Nanobody mutations against a Cupriavidus YggL family protein

A tryptophan next to the target's C-terminus was the landmark of this site, with both loop and framework residues of the starting nanobody gathered around it. The target was a YggL family protein from Cupriavidus.

Target sequence: MKGAKRYNCRQRKKLRVGEFQEMGFEFSAELASDALALDRDDLIDSFLDEAVEANALLMGGGINDGVLAGFIISGALRGSVTPEQRQAVEQWLQASSIYENVQVRPLRDAWHGWS

Starting nanobody: QVQLQESGGGLVQPGGSLRLSCAASGLVGIISYVGWFRQAPGKEREFVAMIQIFFPGTDYADSVKGRFTISRDNGKNTVYLQMDSLKPEDTAVYYCAASVWFSGNPRDPDDYDSWGQGTQVTVSS

The predicted pose of the binder on its target:
Amino acid sequence: MKGAKRYNCRQRKKLRVGEFQEMGFEFSAELASDALALDRDDLIDSFLDEAVEANALLMGGGINDGVLAGFIISGALRGSVTPEQRQAVEQWLQASSIYENVQVRPLRDAWHGWS
Amino acid sequence: QVQLQESGGGLVQPGGSLRLSCAASGLVGIISYVGWFRQAPGKEREFVAMIQIFFPGTDYADSVKGRFTISRDNGKNTVYLQMDSLKPEDTAVYYCAASVWFSGNPRDPDDYDSWGQGTQVTVSS
Repeated sequence: MKGAKRYNCRQRKKLRVGEFQEMGFEFSAELASDALALDRDDLIDSFLDEAVEANALLMGGGINDGVLAGFIISGALRGSVTPEQRQAVEQWLQASSIYENVQVRPLRDAWHGWS
Repeated sequence: QVQLQESGGGLVQPGGSLRLSCAASGLVGIISYVGWFRQAPGKEREFVAMIQIFFPGTDYADSVKGRFTISRDNGKNTVYLQMDSLKPEDTAVYYCAASVWFSGNPRDPDDYDSWGQGTQVTVSS
């Protein structure tokens, strides 16, 4: 059997093999009908300030056709999003009167492909 | 954090075709859109095409509409630029770029956070 290399934990971390992953999550939320006329830049700034950056997170995505959607990662170098950080973003969106049909996906590897 | 690598450039006759690839690696999950730009000697970098990642949508410079097609393969984290009916004025270094910002102007190079090294396309008779 030539397929298995024996690495100690330090070598695995150095080589980024095995257990090293940087986790993030996808999300979406629809603008409520009475929020469609609001300034999209203001909505994005509020979400970034209060839900994303306030929880030490970063985001790619935006608002298009009345839908806020994106992918959120940890703001820490080589950090992963924790379940608590994901929950905080979800709770912020669910508490808002501006957003409806909030969907926050399970944590997944931020280095694995576009969906 | 995001690395981009172009490939597929080369020398081609007028009327010919090339397919450029832009392979993304690193924290690719946060990329909001990918654009292609080009720069001829002595000229400013100009917008060619853009494709959005989280939403459907593409955009093209007027000079390439109907001749160039941008597409993507999500499983390979790769964006393609199919260039057909090439003309001598298409000669340039072609750059792919990625942005995590969802506001701004995708035609503006200043709205892009990561850039590839460029690939030369030469169309000569």

All structures and binding outcomes here were computed rather than measured. Numbering runs sequentially along each chain, without an antibody scheme.

That tryptophan was target Trp114. Nearby, the binder's CDR2 and CDR3 covered a target strand containing Gly60, Gly61 and Gly62, whose lack of side chains left the backbone accessible. Each variant was made by mutating the best design so far.

1. Phe55 to Ser with Phe102 to Asn diminished predicted binding, so the starting design stayed. Binder Phe55 had covered target Gly62, Ile63, Asn64 and Ala69, while Phe102 had reached target Ile44, Leu48 and Met59. The variant could not be placed reliably, perhaps because small polar groups left those surfaces uncovered.

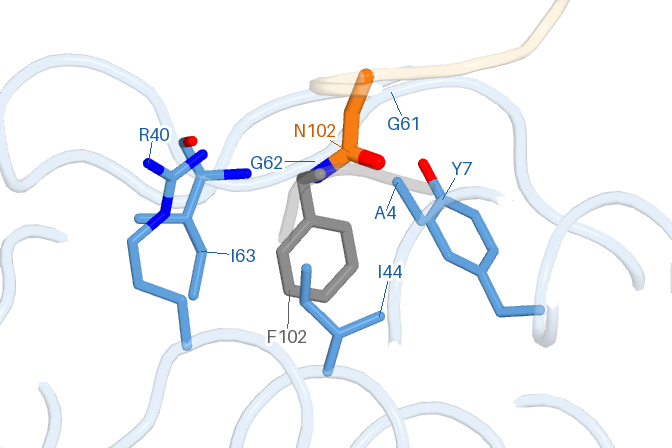
Binder Phe102 to Asn is shown with the old side chain gray, the new one orange, and target residues including Ile44 and Gly61 blue. These views use one predicted model apiece and draw its polar contacts as dashes; the text follows the consensus of the predictions, so the two can differ.

2. With Trp101 to Leu and Phe102 to Tyr in place, the binder was predicted to outperform the starting design, and both were kept. Trp101 had only grazed target Gly61, whereas leucine settled against target Tyr7, Asn8 and Met59. Tyr102 retained the backbone hydrogen bond to target Gly61 but traded its hydrophobic neighbours for target Asn64. Either mutation could have supplied the gain.

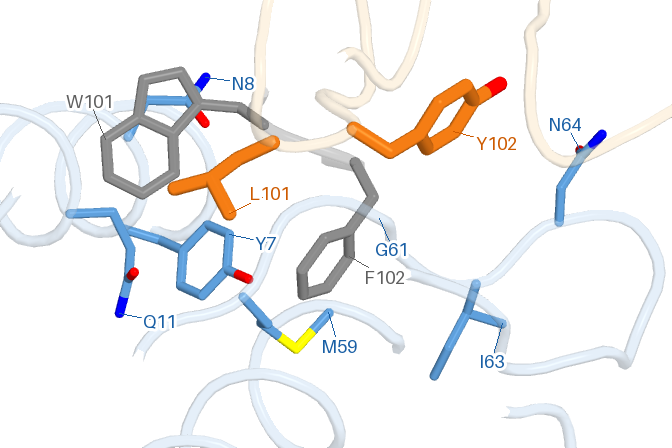
Phe102 to Tyr and Trp101 to Leu appear near target Tyr7, Met59 and Asn64, with the old binder overlaid on the new pose.

3. When Leu27 to Phe, Ser32 to Gln, Leu101 to Ser and Asp113 to Trp were made, modelled binding was far worse, and they were dropped. No dependable pose emerged. Plausible costs included removing Leu101's hydrophobic side chain and binder Asp113's salt bridge to target Arg12.

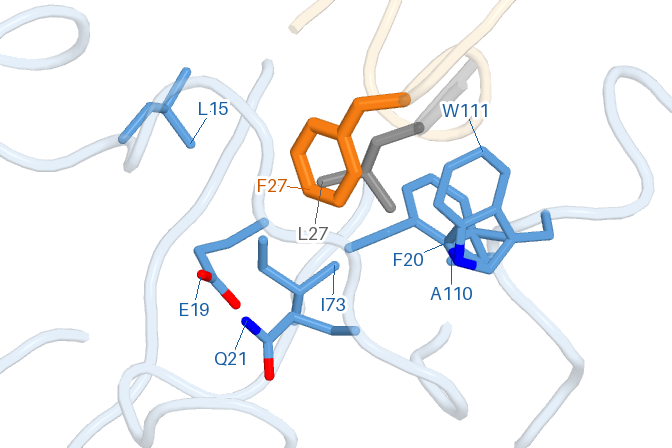
Leu27 to Phe is shown with target Ile73, Ala110 and Trp111.

4. The variant with Ile31 to Trp, Phe54 to Thr, Leu101 to Phe and Asp110 to Trp was expected to bind far less tightly and was discarded. Binder Ile31 had rested on target Trp114, and Phe54 on target Gly60, Gly61, Gly70 and Phe71. Crowding at the former or losing the ring at the latter might have hurt, but there was no trustworthy structure to check.

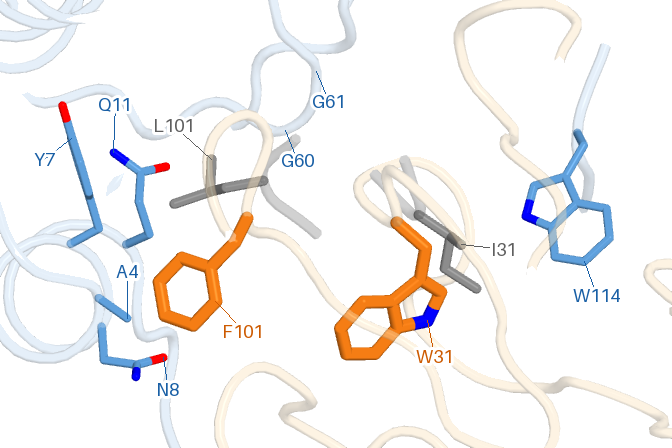
Leu101 to Phe and Ile31 to Trp appear with target Tyr7, Asn8 and Trp114.

5. Phe55 to Leu, Leu101 to Phe, Ser103 to Ile and Asp111 to Tyr together lowered predicted binding and were not kept. Ile103 found target Ile44, but Leu55 held only target Asn64 and Ala69, and Phe101 merely brushed the glycine-rich strand. The lost packing apparently outweighed the gain.

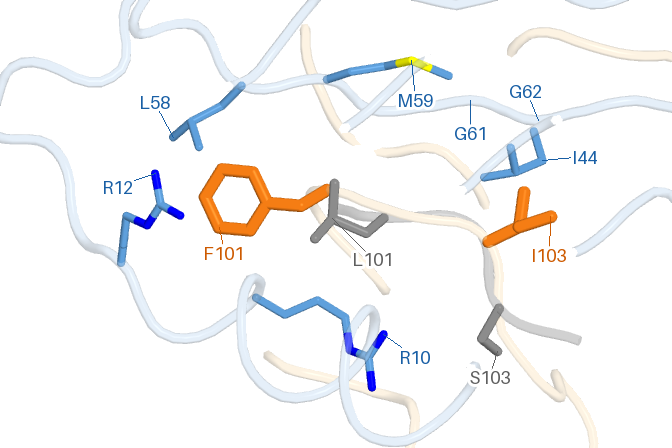
Leu101 to Phe and Ser103 to Ile appear near target Ile44 and Met59, with the old binder overlaid on the new pose.

6. With Val28 to Thr and Val100 to Phe, the binder roughly matched the best design so far in predicted binding and did not replace it. Both positions lost some packing but kept their backbone hydrogen bonds, to target Trp114 and Gly61 respectively, suggesting that the main chain mattered more here.

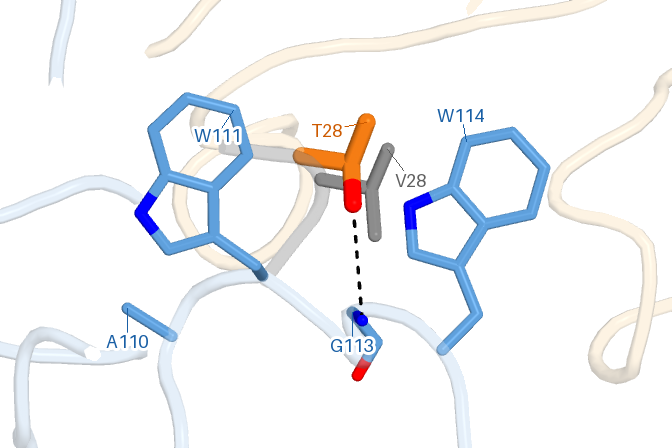
Val28 to Thr is shown beside target Gly113 and Trp114.

7. When Phe54 to Ser was made alone, computed binding was far worse, so phenylalanine stayed. No credible pose remained. Glycines let a flat ring lie close to the backbone, and serine was probably too small and polar to cover target Gly60, Gly61, Gly70 and Phe71.

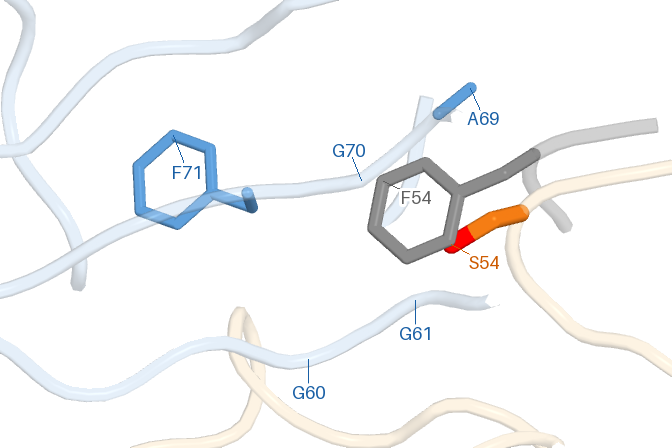
Phe54 to Ser is shown with target Gly60, Gly61, Gly70 and Phe71.

8. The Leu27 to Val and Leu101 to Gln variant was expected to bind less tightly and was set aside. Val27 still touched target Trp111, but Gln101 found no lasting partner, and binder Val100 lost its backbone bond to target Gly61. That pointed toward position 101 without isolating it.

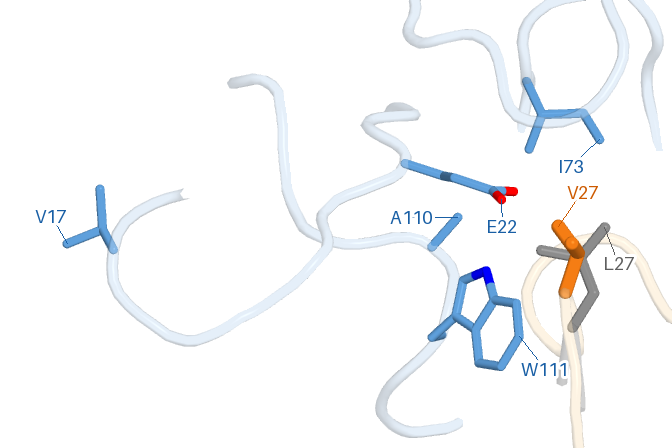
Leu27 to Val appears beside target Ile73, Ala110 and Trp111.

9. Val28 to Thr, Phe54 to Tyr, Val100 to Phe and Pro106 to Ser enhanced predicted binding, and all were carried forward. Tyr54 stayed on target Gly70 and Phe71, while backbone hydrogen bonds formed from binder Asn74 to target Trp114 and from binder Tyr102 to target Ile63. The mutations at 28 and 100 had been neutral as a pair, which implicated Tyr54, Ser106 or the combination. Position 106 made no stable contact, so any effect there was presumably indirect.

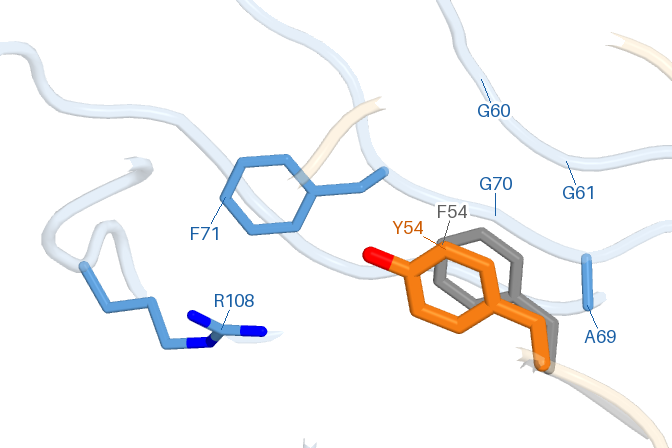
Phe54 to Tyr is shown with target Gly70, Phe71 and Arg108.

10. With Gly26 to Thr and Ser103 to Gly in place, the binder was predicted to fall far below the best design so far, and neither was kept. Thr26 gained packing against target Trp111, but Ser103's hydrogen bonds to target Arg40 and Asp41 vanished. The binder shifted, also losing bonds from Ser32 to target Gly61 and from Tyr102 to target Ile63. Glycine may have loosened CDR3.

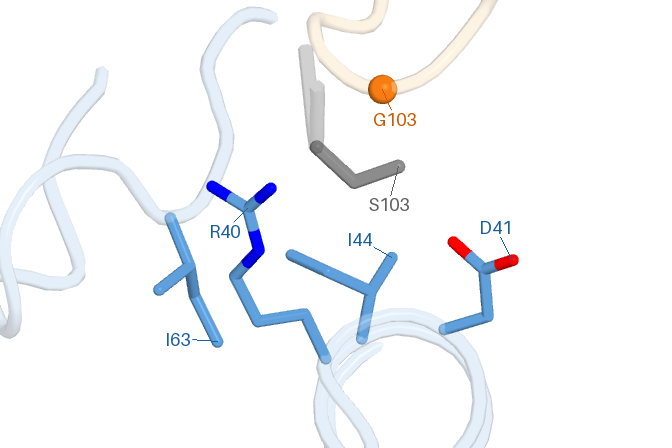
Ser103 to Gly appears beside target Arg40 and Asp41.

11. When Gly29 to Pro was made, modelled binding was far better, and this became the best design so far. Glycine had offered a backbone hydrogen bond to target Ala110. Proline gave that up but nestled among target Phe71, Ile73, Ala110 and Trp111. Filling this hydrophobic pocket probably more than repaid the bond, and the ring may also have stiffened CDR1.

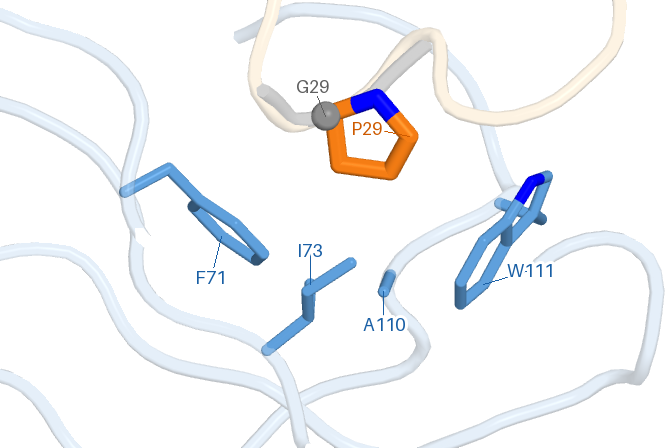
Gly29 to Pro appears among target Phe71, Ile73, Ala110 and Trp111, with the old binder overlaid on the new pose.

12. The Tyr54 to Asp variant was expected to bind far less tightly and was rejected. It had no reliable placement. As with serine, the ring against target Gly70 and Phe71 was gone, and a charge likely suited that nonpolar surface poorly.

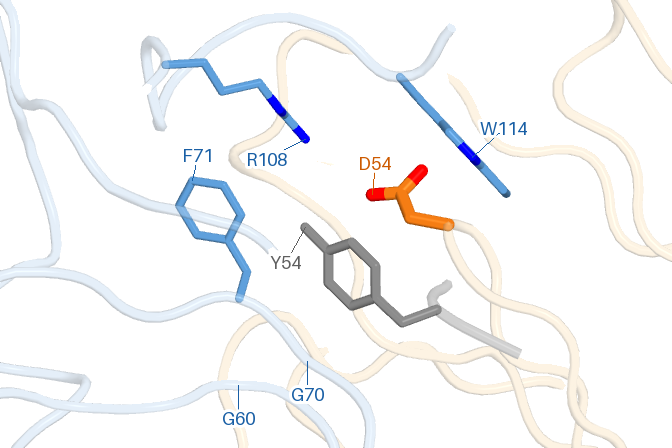
Tyr54 to Asp is shown with target Gly60, Gly70 and Phe71.

13. Gln52 to Asn with Ser103 to Ile sharply diminished predicted binding, so both were dropped. The pose became uncertain. Shortening Gln52 may have broken its hydrogen bond to target Asn64, and isoleucine had no hydroxyl to offer target Asp41.

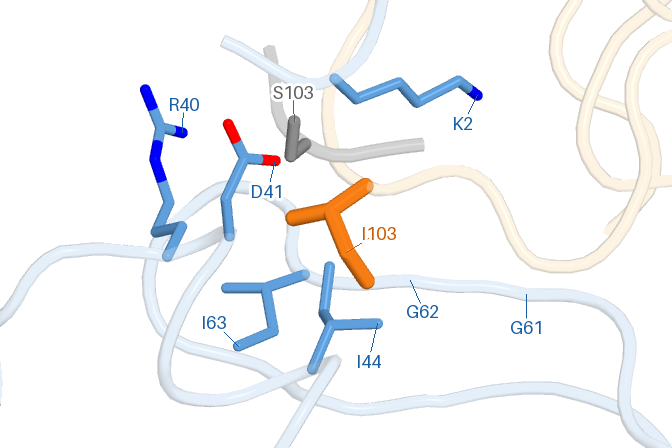
Ser103 to Ile appears near target Arg40, Asp41 and Ile44, with the variant overlaid on the earlier pose.

14. With Phe55 to Tyr and Phe100 to Ser, the binder underperformed the best design so far in the prediction and was not adopted. Tyr55 gained a hydrogen bond to target Asp65 but left target Gly62, Ile63, Val67 and Ala69. Ser100 kept its backbone bond but lost target Leu15. The new polar contact seemingly could not offset the lost packing.

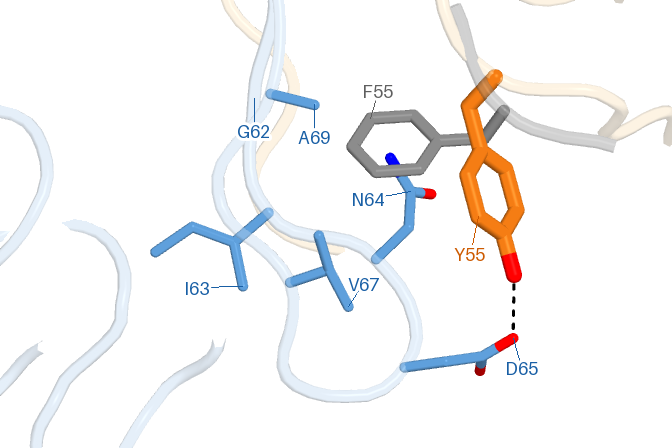
Phe55 to Tyr is shown with target Asn64, Asp65, Val67 and Ala69.

15. When Tyr102 to Phe was made, computed binding was far worse, so tyrosine stayed. Without the hydroxyl, the ring moved from target Asn64 to Leu48, and its backbone paired with target Met59 instead of Gly61 and Ile63. The whole pose shifted. The hydroxyl may have preserved strand alignment by keeping the ring out of a competing hydrophobic spot.

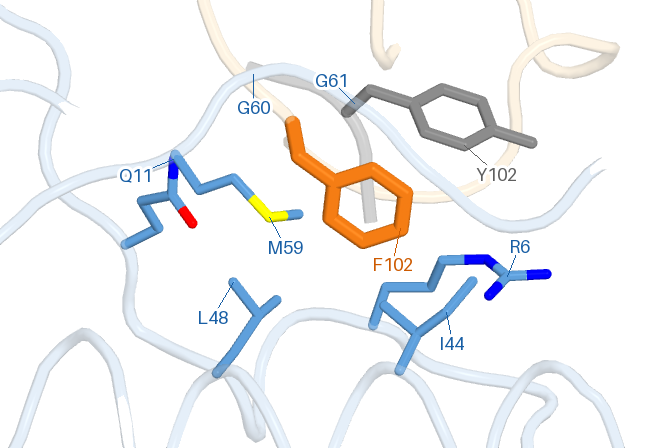
Tyr102 to Phe appears near target Leu48, Met59 and Gly61, with the old binder overlaid on the new pose.

16. The variant with Thr28 to Val, Leu101 to Phe, Tyr102 to Phe and Gly104 to Ala was expected to bind far less tightly and was discarded. Leu101 had contacted target Tyr7, Ile44, Leu48 and Met59, of which Phe101 kept only Met59. Phe102 again lacked the backbone bond to target Ile63 and, judging from the previous variant, could have explained much of the drop.

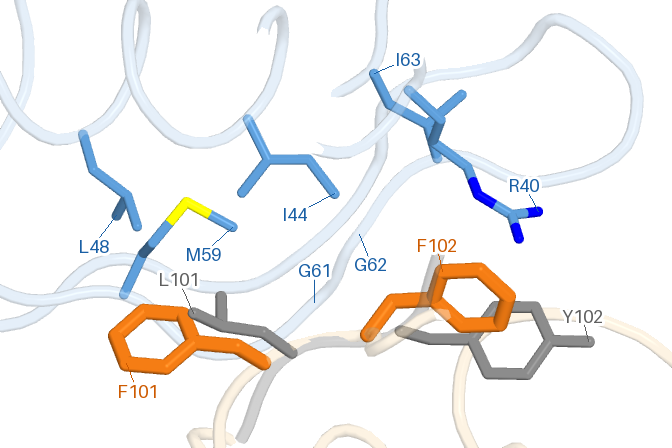
Leu101 to Phe and Tyr102 to Phe are shown with target Ile44, Leu48, Met59 and Ile63.

17. Pro29 to Ala reduced predicted binding, and proline was retained. Alanine restored the backbone bond to target Ala110 and still touched target Phe71, but no longer reached Ile73 or Trp111. This supported the idea that filling the pocket was worth more than the bond.

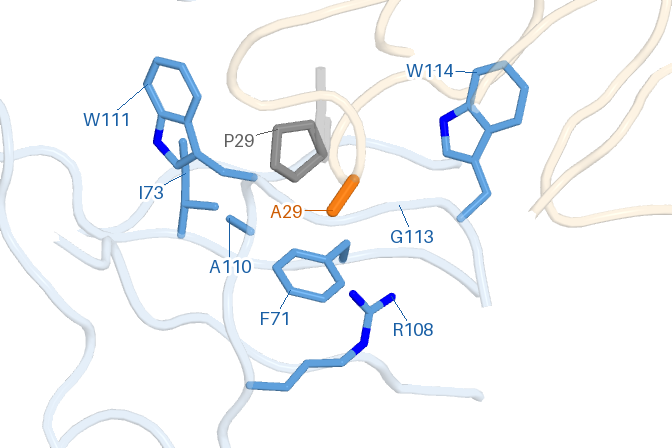
Pro29 to Ala appears among target Phe71, Ile73, Ala110 and Trp111.

The best design overall was variant 11, with a confidently modelled interface and far better predicted binding than the start. It carried Val28 to Thr, Gly29 to Pro, Phe54 to Tyr, Val100 to Phe, Trp101 to Leu, Phe102 to Tyr and Pro106 to Ser.

Final nanobody: QVQLQESGGGLVQPGGSLRLSCAASGLTPIISYVGWFRQAPGKEREFVAMIQIYFPGTDYADSVKGRFTISRDNGKNTVYLQMDSLKPEDTAVYYCAASFLYSGNSRDPDDYDSWGQGTQVTVSS

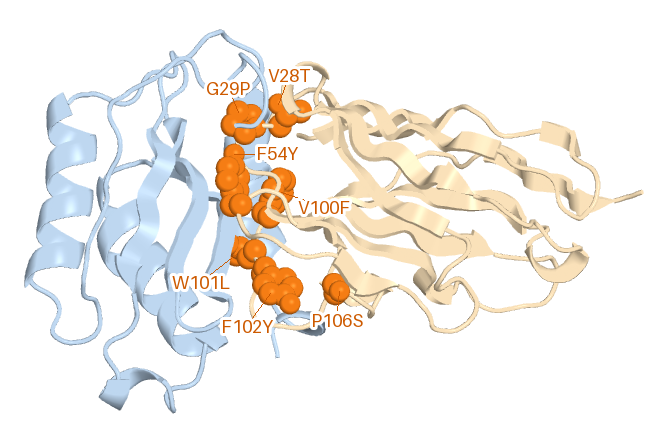
The final complex is shown with the target pale blue, the binder pale orange, and side chains that differ from the start as orange spheres.

For this target, the predictions most clearly favored proline at binder position 29 in the pocket by target Ile73 and Trp111, an aromatic ring at 54 over target Gly70 and Phe71, and tyrosine at 102 alongside the glycine-rich strand. Target Trp114 remained surrounded by binder Ile31, Ile53, Asn74, Asn77 and Val79.

On the weaker evidence of combined mutations, they also favored phenylalanine at binder position 55 against target Val67 and Ala69, leucine at 101 against target Met59 and the neighbouring helices, and hydrogen bonds from binder Gln52 and Ser103 to target Asn64 and Asp41. They disfavored small polar or charged residues at 54, removing the hydroxyl at 102, and giving up snug hydrophobic packing for an extra hydrogen bond.